Q: The target is an F-box associated domain-containing protein from Capsella rubella: MEGVNSEKRNGKVRCSFGYDPLGEQFKVLRITWLRKGTQEWLGEYHVLTLGTGNLSWRKIQCRILHYPLEDNGICINGVLYYPARLSTGKHTMVCFDVRSEKFFIANID

The starting minibinder is: EISKKKISIIIKEFVEVILELPEEVDPKDLFKLIKQFLKQLKALGMYKKIIESATKLFEKDDDGDFDYDKLMKILKELLKLV

The two are predicted to dock like this:
Amino acid sequence: MEGVNSEKRNGKVRCSFGYDPLGEQFKVLRITWLRKGTQEWLGEYHVLTLGTGNLSWRKIQCRILHYPLEDNGICINGVLYYPARLSTGKHTMVCFDVRSEKFFIANID
Amino acid sequence: EISKKKISIIIKEFVEVILELPEEVDPKDLFKLIKQFLKQLKALGMYKKIIESATKLFEKDDDGDFDYDKLMKILKELLKLV
């Protein structure tokens, strides 16, 4: 299903680079937005750990429905921050913990 | 501390990732990804001179004339660290 070349269909792909200073690991977060009908984008999330000698993307889950904006973000002290729009329409900063590979929202103000 | 051997593997694999990413990825995003990687390497204090050389290739880049030949030149510069 996701193996039907989602990267060349009607999806959009964004990649961001992160570094986990505690685990000393470099990771790439790949976010793919797949069109599901005319009204909804379904996000898929993959992570790749560099330096293992075996390139293998791992699919991960994110329970925060959001639309990444065009900014790849910045990685600070093991957390990757990038701007996104929530399903409510609110713009926020999504956080990705590079070590745990979990997403959360930065509650700014 | 990241060993020289491990960082060589990391750089080599990063180049492979850039070359394997889907066509739907905007080339400008590829360059941003490379810039993020170089910034992190610089922050760790590794290979400062070669990282500066690769960074200068971005500074001479005309954003209006982006192509894969420029990308390949930058990737080849990174591979000098391997």

A: All structures and binding effects described here are computed, not measured.

Q: In helix 2, binder Asp29 only grazes target Val13, Glu70 and Asn72. What does p.Asp29Asn do?

A: The modelled interface holds level, so Asp29 stays. Asn29 hydrogen-bonds to the backbone of target Cys15, but binder Gln36 loses its bond to the backbone of target Phe17, possibly cancelling the gain.

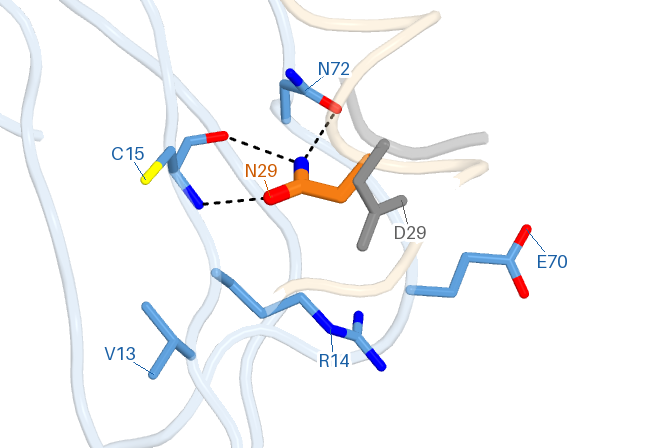
The p.Asp29Asn replacement near target Cys15 and Asn72, with the old side chain gray, the new one orange and target residues blue. Only one of the repeated predictions is pictured each time, with dashes for its possible hydrogen bonds; the text counts only contacts that most of the models share.

Q: In helix 1, binder Ile10 touches target Phe26 and Leu50, and Val17 touches Leu48 and Leu55. What about p.Ile10Glu with p.Val17Phe?

A: The design underperforms in silico and is dropped. Glu10 keeps the same hydrophobic neighbours, while the new ring reaches target Cys15, Val28, Leu48 and Trp57. The binder's N-terminus loses contacts. Either the charge or the added bulk could be responsible.

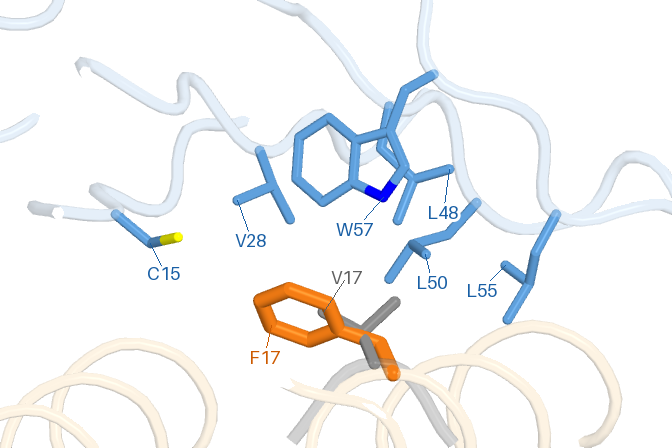
The p.Val17Phe replacement among target Cys15, Val28, Leu48 and Trp57.

Q: Binder Lys32 rests against target Asn72, while Ala54 in helix 3 has no lasting target contact. How do p.Lys32Gly and p.Ala54Ile fare together?

A: They are predicted to strengthen binding, and both enter the baseline. Gly32 only brushes Asn72 and Ile54 stays off the target, so the contacts neither explain the gain nor assign the credit.

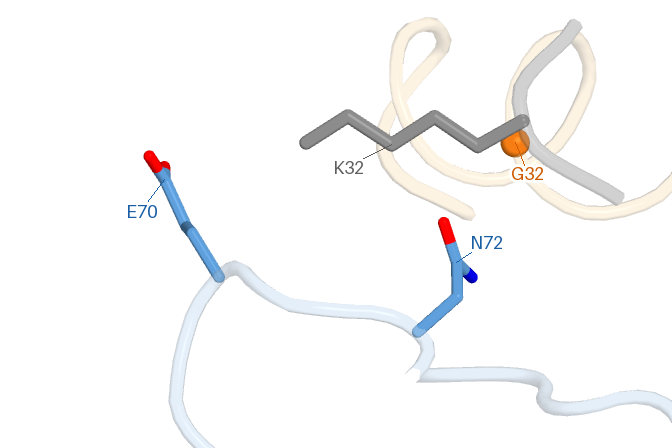
The p.Lys32Gly replacement beside target Glu70 and Asn72.

Q: Binder Ile9 lies against target Gly51. What follows from p.Ile9Phe?

A: The design performs comparably in silico, and Ile9 stays. The ring also reaches target Gly53, but covering more of this loop apparently adds little.

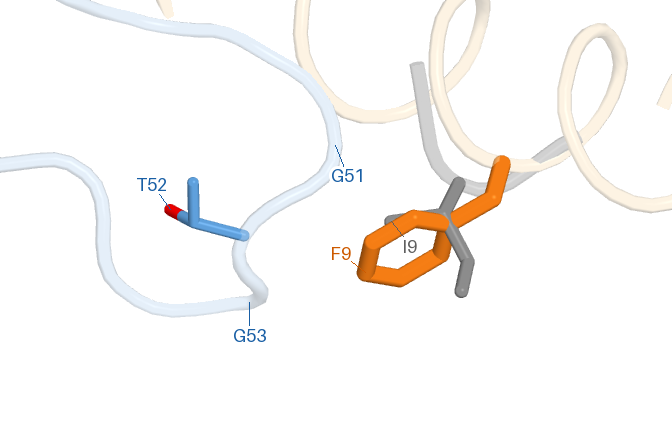
The p.Ile9Phe replacement by target Gly51, Thr52 and Gly53.

Q: Binder Val17 meets target Leu48 and Leu55, and Leu44 in helix 2 meets Tyr19 and Phe26. What about p.Val17Phe with p.Leu44Tyr?

A: The modelled interface deteriorates sharply, and neither is kept. The ring at position 17 again trades target Leu55 for Cys15, Val28 and Trp57. Tyr44 hydrogen-bonds to Tyr19 but leaves Phe26. Larger rings may disturb the fit, though neither replacement is isolated.

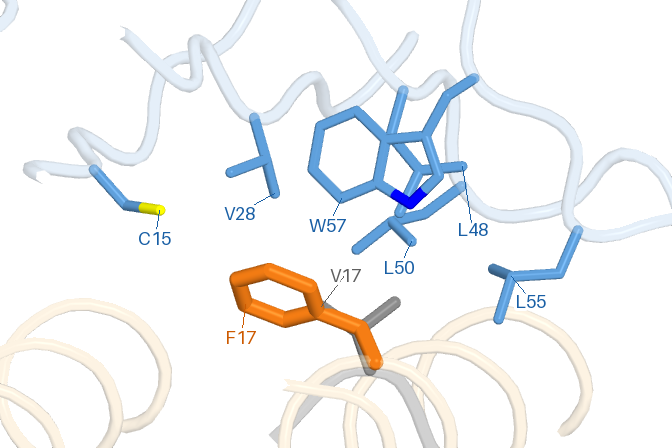
The p.Val17Phe replacement with target Val28, Leu48, Leu55 and Trp57.

Q: In the baseline with Gly32 and Ile54, binder Asp29 touches target Arg14. What does p.Asp29Asn do here?

A: The modelled interaction gets stronger, and Asn29 is carried forward. It still touches Arg14, hydrogen-bonds to the backbone of Cys15, and bonds to Asn72 through its own backbone. Unlike a carboxylate, an amide can donate hydrogen bonds, which may suit this spot. Its earlier neutral result suggests that the benefit depends on the surrounding sequence.

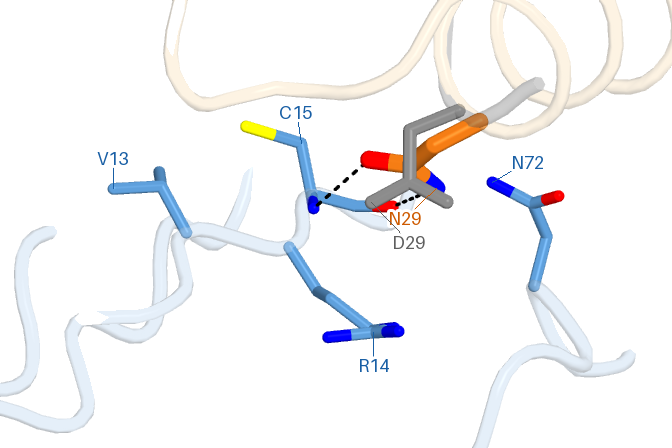
The p.Asp29Asn replacement beside target Arg14, Cys15 and Asn72.

Q: What happens when p.Asn29Val replaces that binder link to target Arg14, Cys15 and Asn72?

A: It is predicted to weaken binding greatly, so Asn29 remains. Val29 touches target Cys15 and Asp71 without either hydrogen bond, and binder Leu21 and Glu24 lose contacts. The amide probably anchors this region.

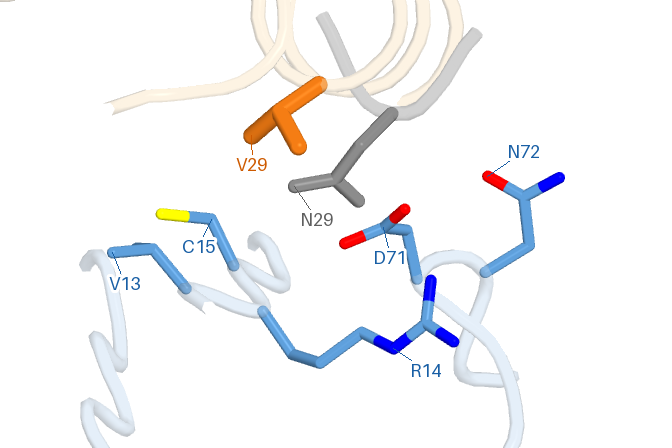
The p.Asn29Val replacement near target Cys15, Asp71 and Asn72.

Q: Binder Ile9 still touches target Gly51. What about p.Ile9Glu?

A: Predicted binding is essentially unchanged, as is the baseline. Glu9 keeps the contact, and binder Lys6 gains a hydrogen bond to Gly51's backbone. Position 9 seems to tolerate charge.

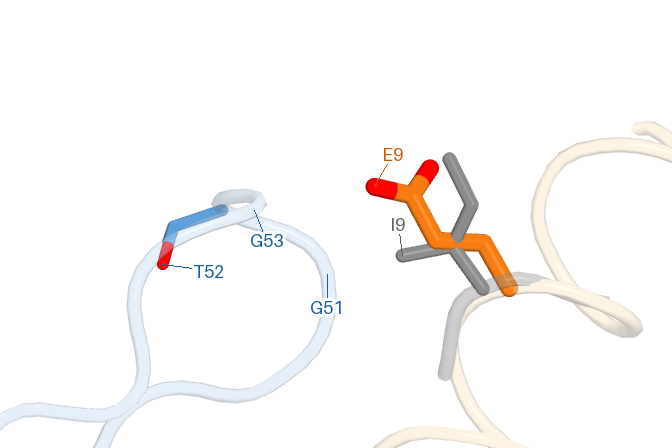
The p.Ile9Glu replacement next to target Gly51 and Gly53.

Q: How does p.Val17Leu fare, where the binder's valine contacts target Leu48 and Leu55?

A: The modelled interaction is about as strong, and Val17 stays. Leu17 touches target Val28 and Trp57 instead, perhaps an even exchange of hydrophobic contacts.

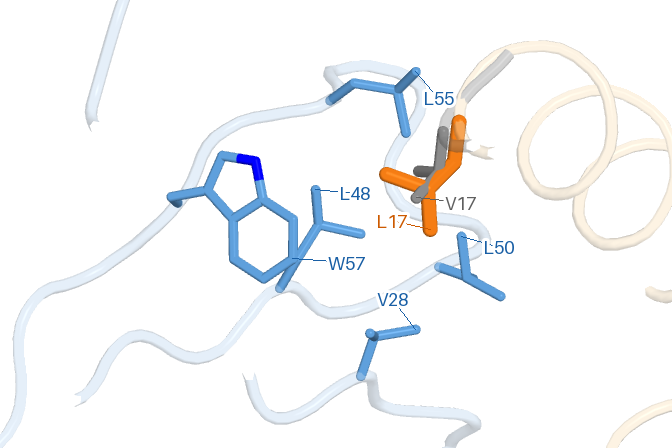
The p.Val17Leu replacement among target Val28, Leu48, Leu55 and Trp57.

Q: Binder Ile9 touches target Gly51. Glu13 hydrogen-bonds to the backbone of Gly51 and Gly53 and lies against Leu55. What do p.Ile9Tyr and p.Glu13Ile do?

A: This design underperforms badly in silico and is set aside. Tyr9 keeps Gly51, but Ile13 touches only Leu50, and binder Glu16 and Val17 lose target Leu55. Since position 9 accepts phenylalanine, the loss of glutamate's bonds to the loop is the likelier cause.

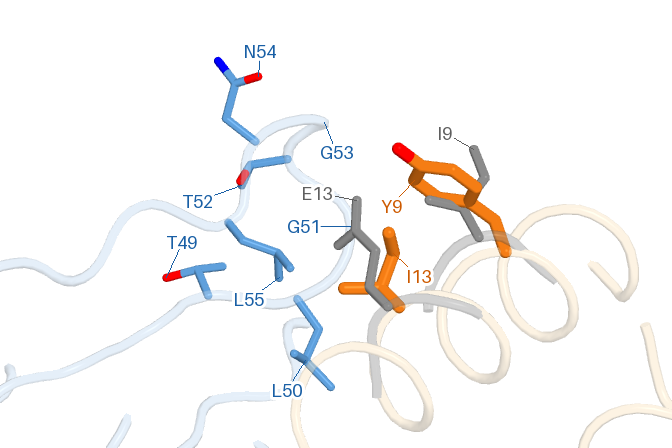
The p.Ile9Tyr and p.Glu13Ile replacements along target Leu50 to Leu55.

Q: In helix 2, binder Phe37 and Gln40 both contact target Phe17 and Phe26, and Gln40 also reaches Tyr19. What about p.Phe37Tyr with p.Gln40Asn?

A: The modelled interaction gets much weaker, so both are discarded. Tyr37 loses Phe26, the shorter Asn40 loses Tyr19, and binder Ile2 and Ile7 also leave Phe26. The added hydroxyl, the reduced reach or both may loosen this aromatic patch.

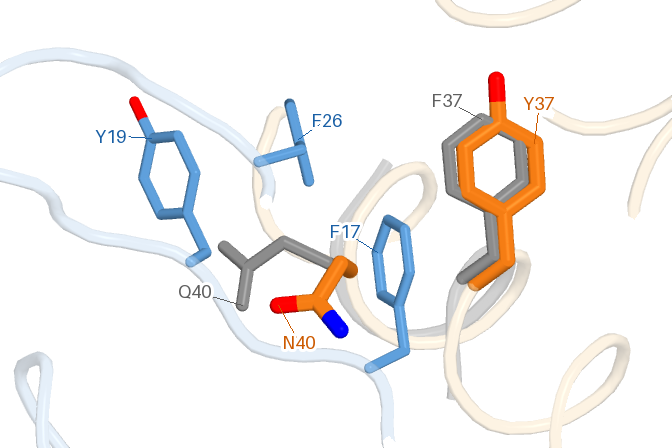
The p.Phe37Tyr and p.Gln40Asn replacements facing target Phe17, Tyr19 and Phe26.

Q: In helix 1, binder Phe14 touches target Phe17 and Leu50, and Glu16 touches Leu55. What comes of p.Phe14Asn with p.Glu16Leu?

A: Predicted binding weakens severely, and the baseline stands. The binder cannot be placed reliably, so its new contacts are unknown. Removing a hydrophobic ring is a plausible cause, but Leu16 may contribute.

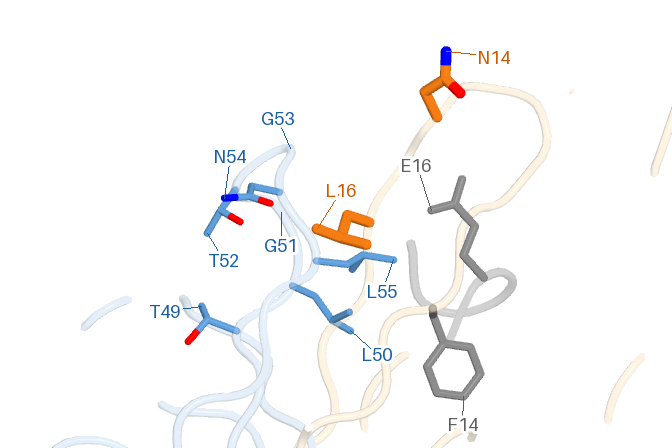
The p.Phe14Asn and p.Glu16Leu replacements, laid onto the baseline's pose near target Leu50 and Leu55.

Q: And p.Phe14Tyr alone, at that same binder contact with target Phe17 and Leu50?

A: The modelled interface deteriorates markedly, so Phe14 stays. Tyr14 keeps both partners and adds Val28, but binder Val17 loses target Leu48, and Asn29 shifts from Arg14 and Cys15 to Asp71. A hydroxyl probably fits poorly in this hydrophobic site.

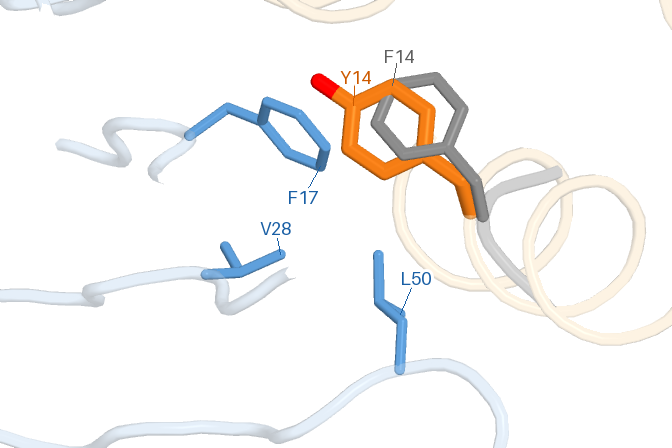
The p.Phe14Tyr replacement among target Phe17, Val28 and Leu50.

Q: Binder Ile10 contacts target Phe26 and Leu50, while Lys60, in a loop, has no regular target partner. What about p.Ile10Val with p.Lys60Asp?

A: The design outperforms the baseline in silico and replaces it. Val10 keeps both partners, and Asp60 stays off the target. Binder Lys6 gains a hydrogen bond to the backbone of target Glu24, while Phe14 loses target Phe17. The smaller valine may let helix 1 settle differently, but the distant charge reversal could also matter.

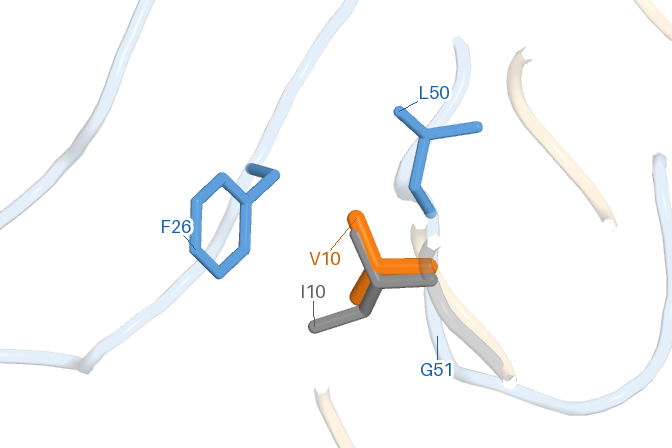
The p.Ile10Val replacement near target Phe26 and Leu50.

Q: With binder Ile9 still against target Gly51, what does p.Ile9Gln do?

A: It makes little difference in silico and is not kept. Gln9 retains Gly51, though binder Glu13 lies less closely against Gly53. Again, side-chain chemistry seems to matter little at position 9.

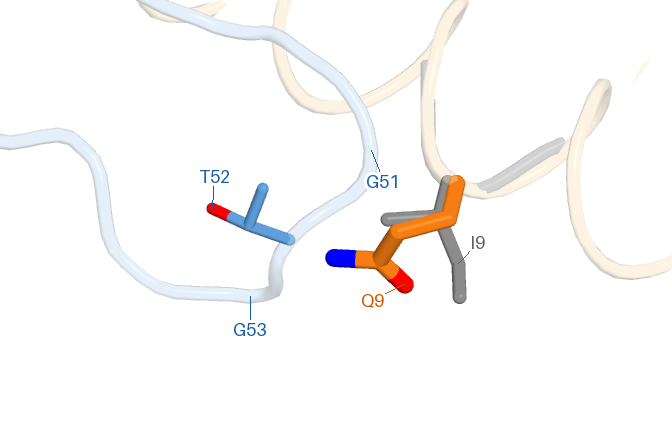
The p.Ile9Gln replacement beside target Gly51 and Gly53.

Q: Binder Glu1 hydrogen-bonds through its backbone to target Glu24, and Met46, in a loop, has no persistent target contact. How do p.Glu1Ser and p.Met46Val fare?

A: The modelled interface is about as good, and the baseline is retained. Ser1 only skims Glu24 and Val46 stays off the target, suggesting that the terminal bond is dispensable.

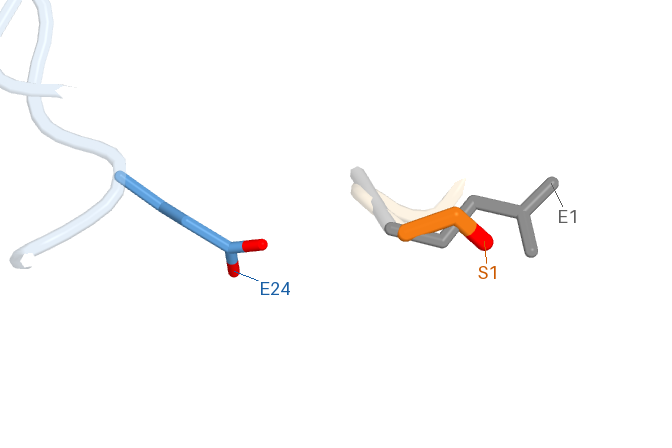
The p.Glu1Ser replacement next to target Glu24.

Q: Which design is best overall?

A: The one carrying p.Ile10Val, p.Asp29Asn, p.Lys32Gly, p.Ala54Ile and p.Lys60Asp. It far outperforms the start in silico, with a confidently predicted interface.

Its sequence is: EISKKKISIVIKEFVEVILELPEEVDPKNLFGLIKQFLKQLKALGMYKKIIESITKLFEDDDDGDFDYDKLMKILKELLKLV

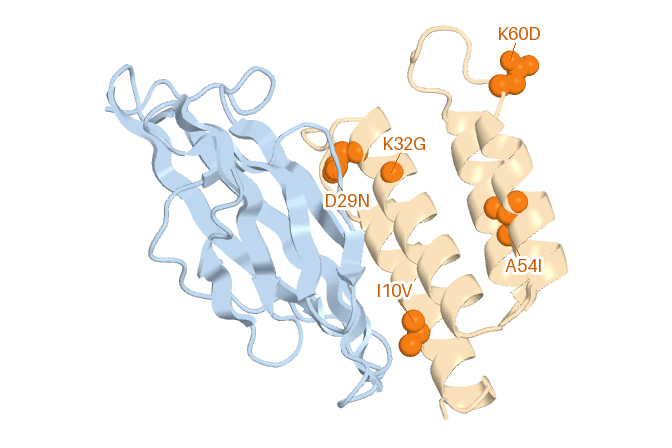
The final complex, with the target pale blue, the binder pale orange and side chains that differ from the start as orange spheres.

Q: What does this target want from a binder?

A: The predictions favor closely fitting hydrophobic side chains on the target's strands. Binder Val10 covers target Phe26 and Leu50, Phe14 meets Leu50, and valine or leucine at position 17 sits by Trp57. From helix 2, Leu33, Phe37, Gln40 and Leu44 together cover target Phe17, Tyr19 and Phe26.

They also favor polar side chains that bond to the target's backbone: binder Glu13 to the Gly51–Asn54 loop, Asn29 to Cys15, and Gln36 to Phe17, Asn72 and Gly73. Position 9 is permissive, and positions 1 and 46 appear tolerant.

The clearest replacements to avoid, according to the predictions, are tyrosine at binder position 14 and valine at 29. Designs with Glu10, Ile13, Asn14, Leu16, Phe17, Tyr37, Asn40 or Tyr44 in the binder also underperform in silico, but each appears only in a pair, so its individual cost is uncertain.